A minibinder against a sigma24 homolog from Eubacteriales

The binder covers a helical surface where leucine, isoleucine and aromatic side chains lie between acidic ones. This surface belongs to the DNA-directed RNA polymerase specialized sigma subunit sigma24 homolog from Eubacteriales.

Target sequence: MEDKELIYKIQHGNKELLEILIEKYYDDIYRFCYYKTGNSSLSYDLTQETFLKLIKYIGTYKHRGKFKSYLITISMNVCNTYFDENKVELEELDDNQTYKENDSNELSRIEQKNSIDKALKELPEKQKEVIILKYYEDLKIKDISKILDEKVPTIKSRLKQGIEKLSRYLGKEDF

Starting minibinder, 65 residues: NEEELEKAFEKAFDEAKEEFEEDLKKAKEKGASKKEFEELKELFNAKLVLLKMRVRREVDRLNSQ

In silico complex, binder last:
């Protein structure tokens, strides 16, 4: 069932079909939250909040592109609100990442299987963000521009700079 | 471990149920509409689906290396 048809039915009383939307996009939203936060437990909480806000707003949703883009926009706002409310706590977590890893050693070990994930952690946040949206969430630059409220040339520049930095990081490790 | 994961999710289910029952009580005290009660039920059902997806993901993580 296409997203348009599914959403239309949900908007017109078939609320049980919300389960299908949640199941379809859960992993995409979790992945986005995880790359934003670096924390598995927090990512589950932010993923839940994203979908609960979706339920609150889906009744007035107008289809203006990919539904996934709309959902990522909600998730971005949820993550940003969390960061704004917990800025001091998040800075302390970054300083103590090694010592906050009670079960994070397993997460760090799993994430260390991917040299691209290590390289992404080295990028400036704004470059990492556009790379995640473009290549992990498979969004078009136009949609990324709307999500981030940045002009298309800015998005293209961040993608270019991020790819160049990743290439140098990965190329150096190949030597 | 799987046993600790199951207990944690049973606790999360019970907490969601208690929150839902409290929300219903508050809505009744405010004289909430039938639509408002249906919205609370929809949120509760959604929380249960989200818990299911978290369990599935954690089980998949434990089964992978």
């Amino acid at each position: 069932m296409e997203d348009k048809e599914l959403i239309y039915k949900i908007q017109h009383g078939n609320k049980e079909l919300l389960e299908i939307l949640i199941e379809k996009y859960y992993d995409d939203i979790y992945r986005f939250c995880y790359y934003k936060t670096g924390n598995s437990s927090l990512s589950y909480d932010l993923t839940q909040e994203t979908f609960l806000k979706l339920i609150k707003y889906i009744g007035t949703y107008k289809h203006r592109g990919k539904f996934k883009s709309y959902l990522i926009t909600i998730s971005m706002n949820v993550c940003n609100t969390y960061f704004d409310e917990n800025k001091v706590e998040l800075e302390e977590l970054d300083d103590n990442q090694t010592y906050k890893e009670n079960d994070s050693n397993e997460l760090s070990r799993i994430e260390q299987k991917n040299s691209i994930d290590k390289a992404l952690k080295e990028l400036p946040e704004k470059q990492k963000e556009v790379i995640i949206l473009k290549y992990y969430e498979d969004l078009k630059i136009k949609d990324i521009s709307k999500i981030l409220d940045e002009k298309v040339p800015t998005i293209k520049s961040r993608l270019k700079q991020g790819i160049e930095k990743l290439s140098r990081y990965l190329g150096k490790e190949d030597f | 471990n799987e046993e600790e994961l199951e207990k944690a999710f049973e606790k999360a289910f019970d907490e969601a149920k208690e929150e839902f029952e409290e929300d219903l009580k508050k809505a009744k005290e405010k004289g909430a509409s039938k639509k408002e009660f249906e919205e609370l039920k929809e949120l509760f059902n959604a929380k249960l689906v989200l818990l299911k997806m978290r369990v599935r993901r954690e089980v998949d993580r434990l089964n992978s290396q």

The binder's second helix lays Leu50 against target Ile22, Tyr26, Gln48, Phe51 and Leu52, while its Lys52 and Arg57 pair with nearby carboxylates. All changes below fall in this helix, and residues belong to the binder unless marked as the target's. Each candidate is made from the incumbent, the best design so far, and compared with it. All structures and outcomes are computed predictions, untested by experiment.

1. The predicted affinity class for p.Arg57Asn is improved. Arginine forms a salt bridge with target Asp27 and rests against target Tyr30 and Tyr44. Asparagine keeps both ring contacts, adds target Tyr26, and hydrogen-bonds to target Asp27 and Tyr44. A compact amide may fit among these rings better than a long cation. This candidate becomes the incumbent.

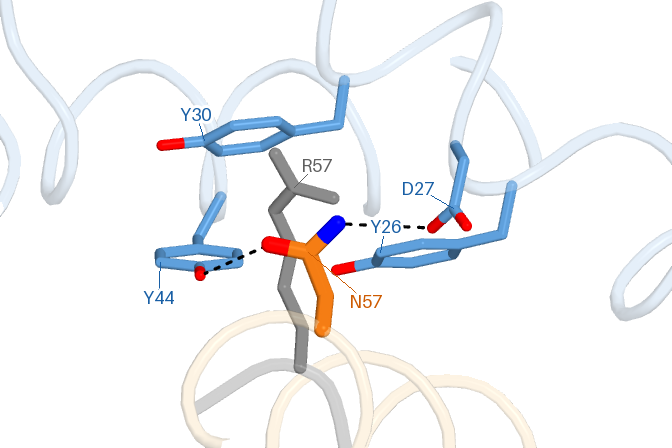
The p.Arg57Asn site, with the old side chain gray, the new one orange, and target Tyr26, Asp27, Tyr30 and Tyr44 blue. In every panel, a dashed line is a polar contact in that particular model; the text follows the consensus of the predictions, so the two can differ.

2. Following p.Lys34Asp/p.Met53Lys, the target is expected to be bound far worse than by the incumbent. Lys34 has no stable target contact, whereas Met53 lies against target Glu23 and Tyr26. The candidate cannot be placed reliably. Putting a charge in methionine's place is a plausible cause, although the two changes are not separated.

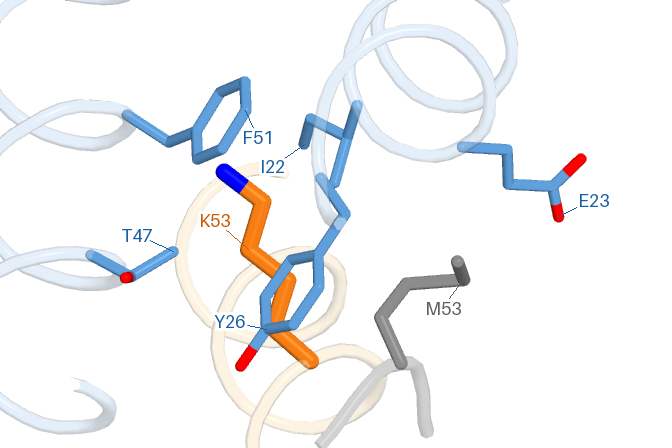
The p.Met53Lys change laid onto the incumbent's pose, near target Ile22, Glu23 and Tyr26.

3. The pair p.Leu50Pro/p.Leu62Phe is flagged as probably far looser than the incumbent in prediction. Leu50 occupies the hydrophobic patch, Leu62 has no regular partner, and no dependable pose emerges once they are replaced. Proline probably both removes packing and disturbs the helix, since it lacks a backbone amide hydrogen.

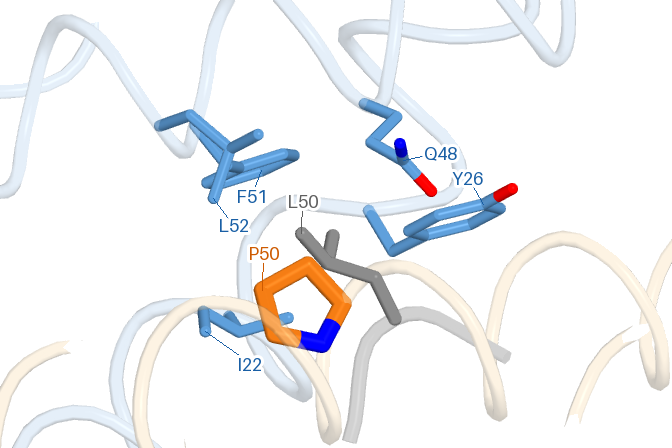
The p.Leu50Pro change laid onto the incumbent's pose, among target Ile22, Tyr26, Gln48, Phe51 and Leu52.

4. The combination p.Leu43Met/p.Glu58Lys seems to hurt modelled binding. Methionine settles against target Leu52, which leucine only grazes. Lysine preserves glutamate's packing and backbone hydrogen bond with target Tyr44, and Arg54 gains a salt bridge to target Asp45. These contacts do not explain the decline.

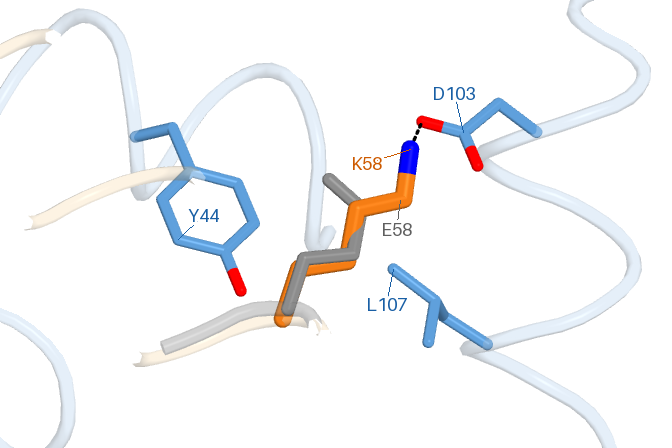
The p.Glu58Lys site with target Tyr44, Asp103 and Leu107.

5. For p.Arg54Ile/p.Asn57Tyr, predicted affinity is severely compromised. In the incumbent, both positions touch target Tyr44, and Asn57 bonds to target Asp27. The candidate adopts a different pose, with Ile54 against target Ile163, Leu166, Ser167 and Leu170, and Tyr57 against target Ile163 and Glu164. The more hydrophobic pair may match the original site's polar edge poorly.

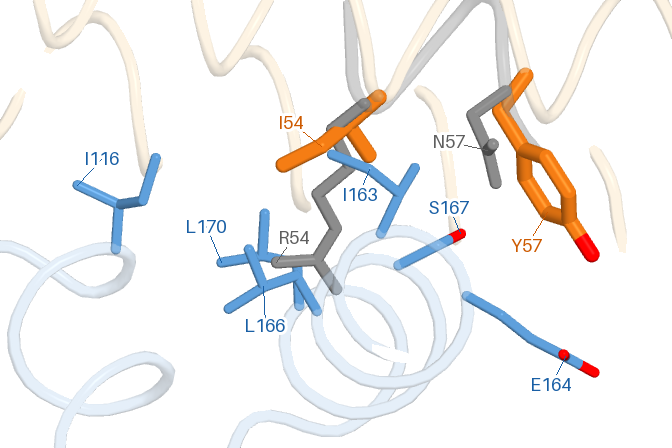
The p.Arg54Ile/p.Asn57Tyr changes, with the old binder laid onto the new pose near target Ile163, Glu164, Leu166, Ser167 and Leu170.

6. After p.Glu42Thr/p.Arg61Ala, the target is predicted to be bound better than by the incumbent. Thr42 only brushes target Lys15 and Leu18, giving up glutamate's packing and its salt bridge to that lysine. Ala61 loses arginine's contact with target Tyr30. Elsewhere, Leu43 meets target Ile55 and Arg54 pairs with target Asp45, while hydrogen bonds to target Tyr44 disappear. Shorter peripheral side chains may let the helix settle differently, but neither change can be credited alone. Both are carried forward.

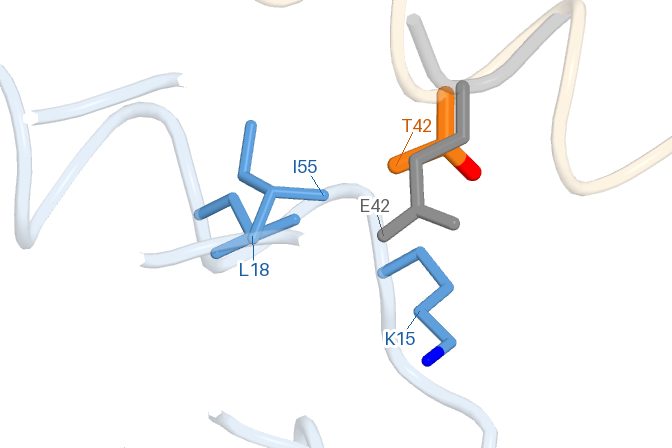
The p.Glu42Thr site with target Lys15, Leu18 and Ile55.

7. In computed binding, p.Val49Thr is probably indistinguishable from the incumbent. Valine and threonine have similar branched shapes, and both lie against target Glu19 and Ile22. This partly polar spot apparently tolerates a hydroxyl. The incumbent stays.

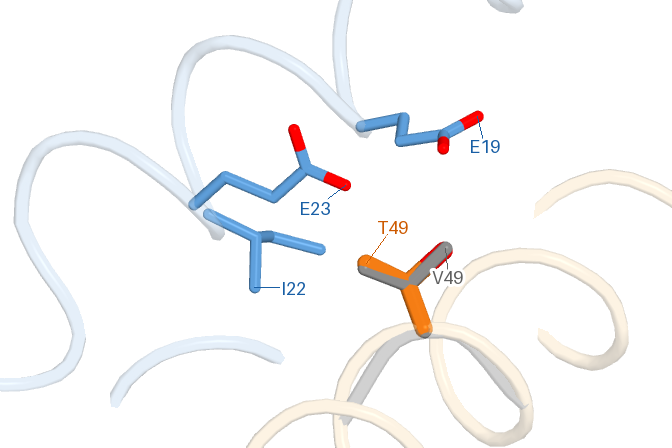
The p.Val49Thr site with target Glu19, Ile22 and Glu23.

8. The pair p.Val49Thr/p.Met53Lys appears to hurt predicted binding. Position 49 keeps its contacts. Lys53 stays on target Tyr26 but trades packing against target Glu23 for a salt bridge to target Asp27. Meanwhile Arg56 loses its bridge to that aspartate, and Lys52 loses those to target Glu19 and Glu23. Since threonine alone is neutral, the new lysine is the likely cause, perhaps by upsetting established charge pairs.

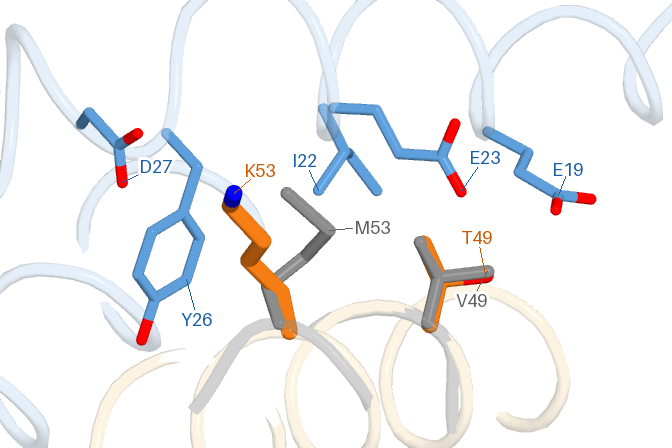
The p.Val49Thr/p.Met53Lys sites with target Glu19, Ile22, Glu23, Tyr26 and Asp27.

9. Computed affinity for p.Val49Thr/p.Val55Glu is improved. Thr49 again lies against target Glu19 and Ile22, neither residue at position 55 touches the target consistently, and Leu43 eases away from target Ile55. Comparison with candidate 7 points to Glu55, although the contacts do not explain the gain. Glutamate may stabilize the helix better than valine. Both changes enter the incumbent.

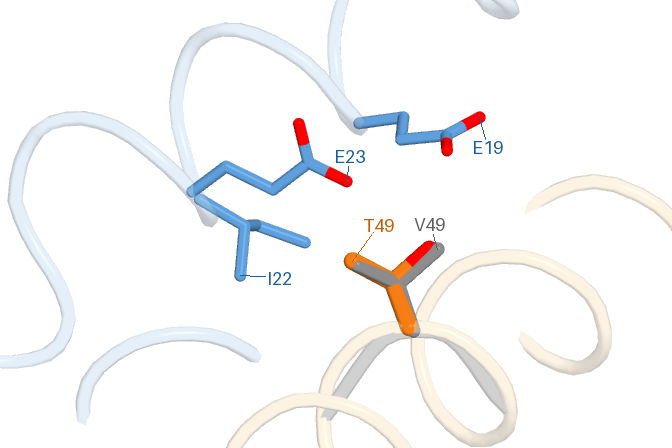
The p.Val49Thr change beside target Glu19, Ile22 and Glu23.

10. Following p.Lys52Ala/p.Asn57Gln, binding is expected to be far worse than the incumbent's. Alanine forfeits the salt bridges to target Glu19 and Glu23. Glutamine touches target Tyr30 and Tyr44 but lacks asparagine's hydrogen bond to target Asp27. Either loss along the acidic edge could be responsible.

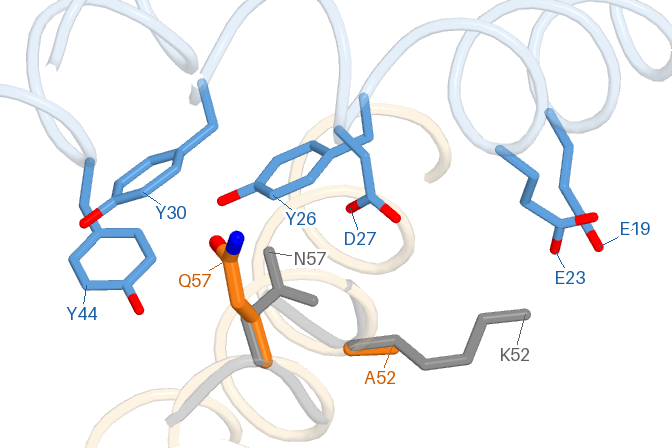
The p.Lys52Ala/p.Asn57Gln sites with target Glu19, Glu23, Asp27, Tyr30 and Tyr44.

11. Prediction flags p.Leu50Ala/p.Arg54Leu as probably much looser than the incumbent. No reliable pose is found. Alanine is presumably too small to cover the patch around target Phe51, and leucine cannot reproduce arginine's salt bridge to target Asp45. Their separate costs are unknown.

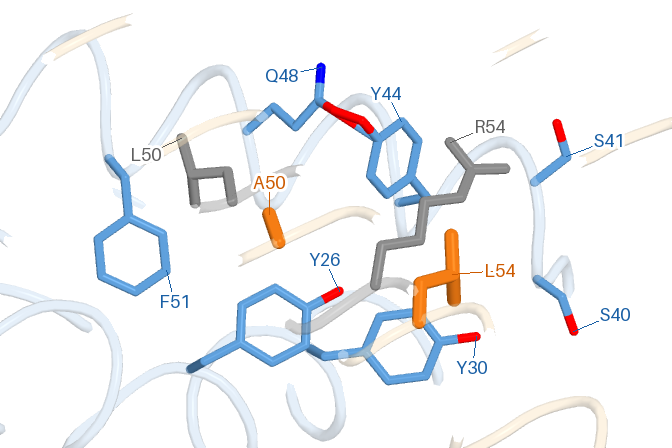
The p.Leu50Ala/p.Arg54Leu sites with target Tyr26, Tyr44, Gln48 and Phe51.

12. The combination p.Leu43Ala/p.Arg54Lys seems to weaken modelled binding. Position 43 makes only glancing contact before and after. Lys54 still rests on target Tyr44, but the bridge to target Asp45 is gone, and Leu50 loses target Leu52. Positive charge alone may not replace arginine's reach and broad guanidinium group, though Ala43 could also contribute.

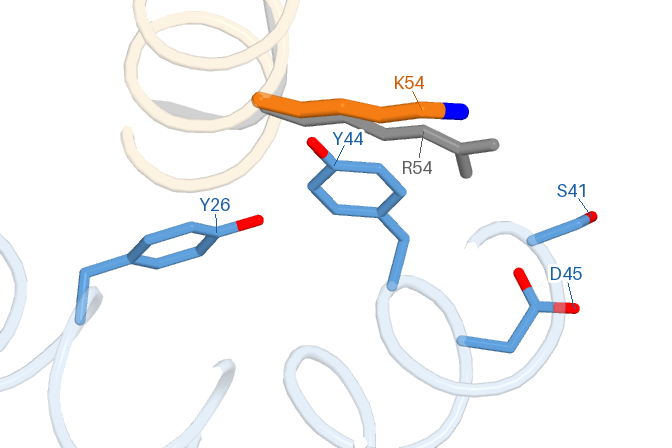
The p.Arg54Lys site with target Tyr26, Ser41, Tyr44 and Asp45.

13. Predicted affinity for p.Leu50Ile/p.Glu58Phe is greatly compromised. Isoleucine retains leucine's partners except target Tyr26. Phe58 stays against target Tyr44 and adds a backbone hydrogen bond to it. Some packing is gained elsewhere, but the bridges from Lys52 to target Glu19 and from Arg54 to target Asp45 break. Branching near the backbone at position 50, or bulk at 58, may shift the helix.

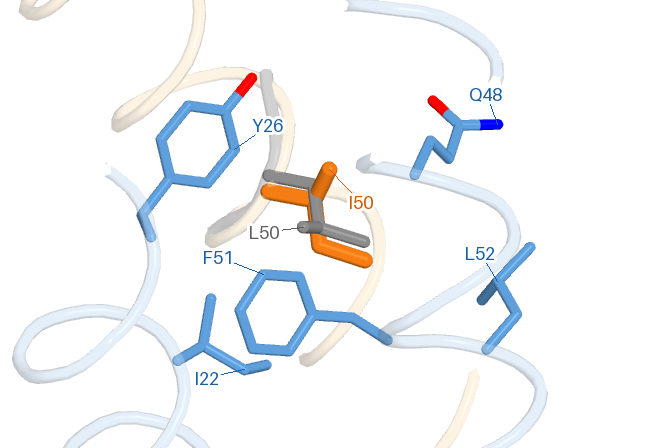
The p.Leu50Ile site with target Ile22, Tyr26, Gln48, Phe51 and Leu52.

14. With p.Met53Ile/p.Arg54Met, the target is expected to be held far more weakly than by the incumbent. Met53 and Arg54 together span target Glu23, Tyr26, Tyr44 and Asp45, whereas their replacements yield no trustworthy pose. Isoleucine may lack the reach needed at 53, and methionine offers no charge at 54.

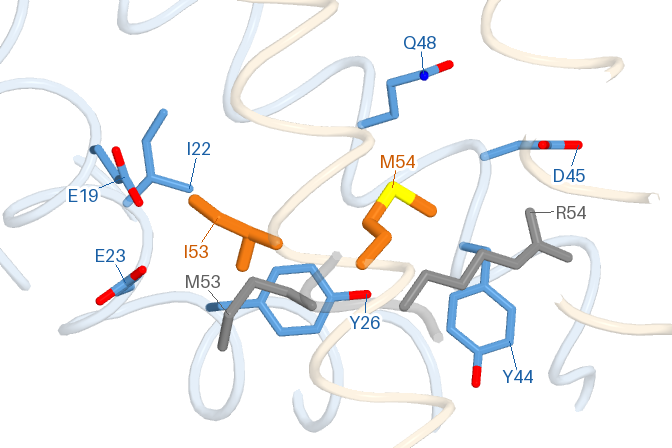
The p.Met53Ile/p.Arg54Met sites with target Glu23, Tyr26, Tyr44 and Asp45.

15. The pair p.Met53Arg/p.Arg54Pro is modelled as probably far looser than the incumbent. Its position on the target is uncertain. Arginine brings charge to methionine's place beside target Tyr26, while proline cannot pair with target Asp45 and probably distorts the helix.

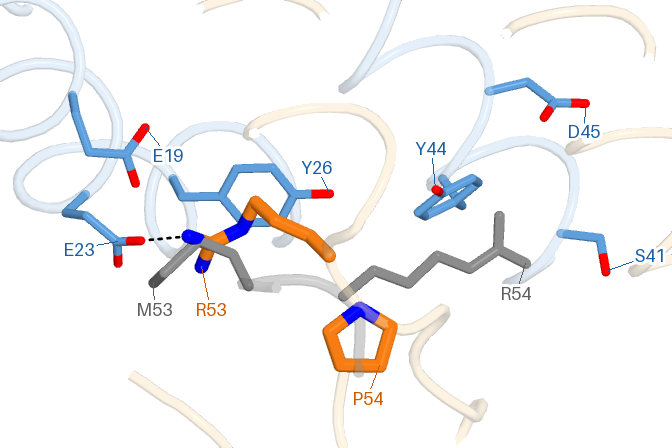
The p.Met53Arg/p.Arg54Pro sites with target Glu23, Tyr26, Tyr44 and Asp45.

16. The combination p.Lys47Met/p.Glu58Val seems to hurt predicted binding. Methionine keeps lysine's contact with target Leu52 and adds target Gln48, and valine remains on target Tyr44. However, Asn57 loses its hydrogen bond to target Asp27. That loss, or valine's weaker helix preference, may outweigh the added packing.

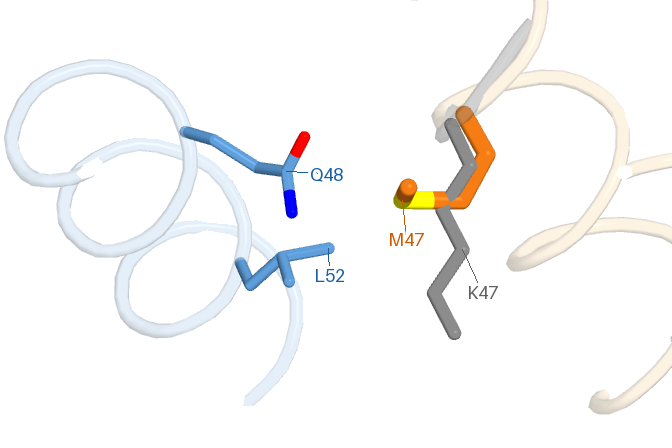
The p.Lys47Met site with target Gln48 and Leu52.

The best design overall is candidate 9, which carries p.Glu42Thr/p.Val49Thr/p.Val55Glu/p.Arg57Asn/p.Arg61Ala. It is predicted to bind far better than the starting design, and its interface is modelled with confidence.

Final sequence: NEEELEKAFEKAFDEAKEEFEEDLKKAKEKGASKKEFEELKTLFNAKLTLLKMRERNEVDALNSQ

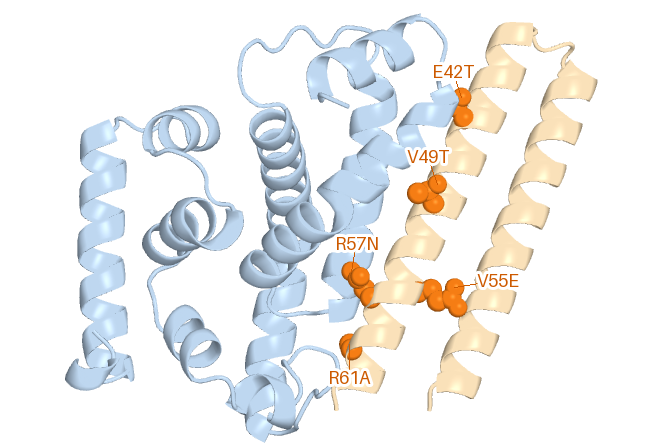
The final complex, with the target pale blue, the binder pale orange, and side chains that differ from the start as orange spheres.

The predictions favor a helix with a hydrophobic center and polar partners for the surrounding acids. Leu50 covers target Ile22, Tyr26, Gln48, Phe51 and Leu52, with flexible, uncharged Met53 beside it. Lys52 pairs with target Glu19 and Glu23, Arg54 with target Asp45, and the short amide of Asn57 bonds to target Asp27. Lys47 and Glu58 add packing on target Leu52 and Tyr44, respectively. Position 49 accepts valine or threonine, smaller residues at 42 and 61 are favored together, and glutamate is favored at the noncontacting position 55.

The predictions disfavor proline within this helix, a smaller or differently branched residue at 50, positive charge at 53, and replacement of Arg54, although most of this evidence comes from paired changes. They also caution against adding packing at the expense of the polar bonds to the target's acidic residues.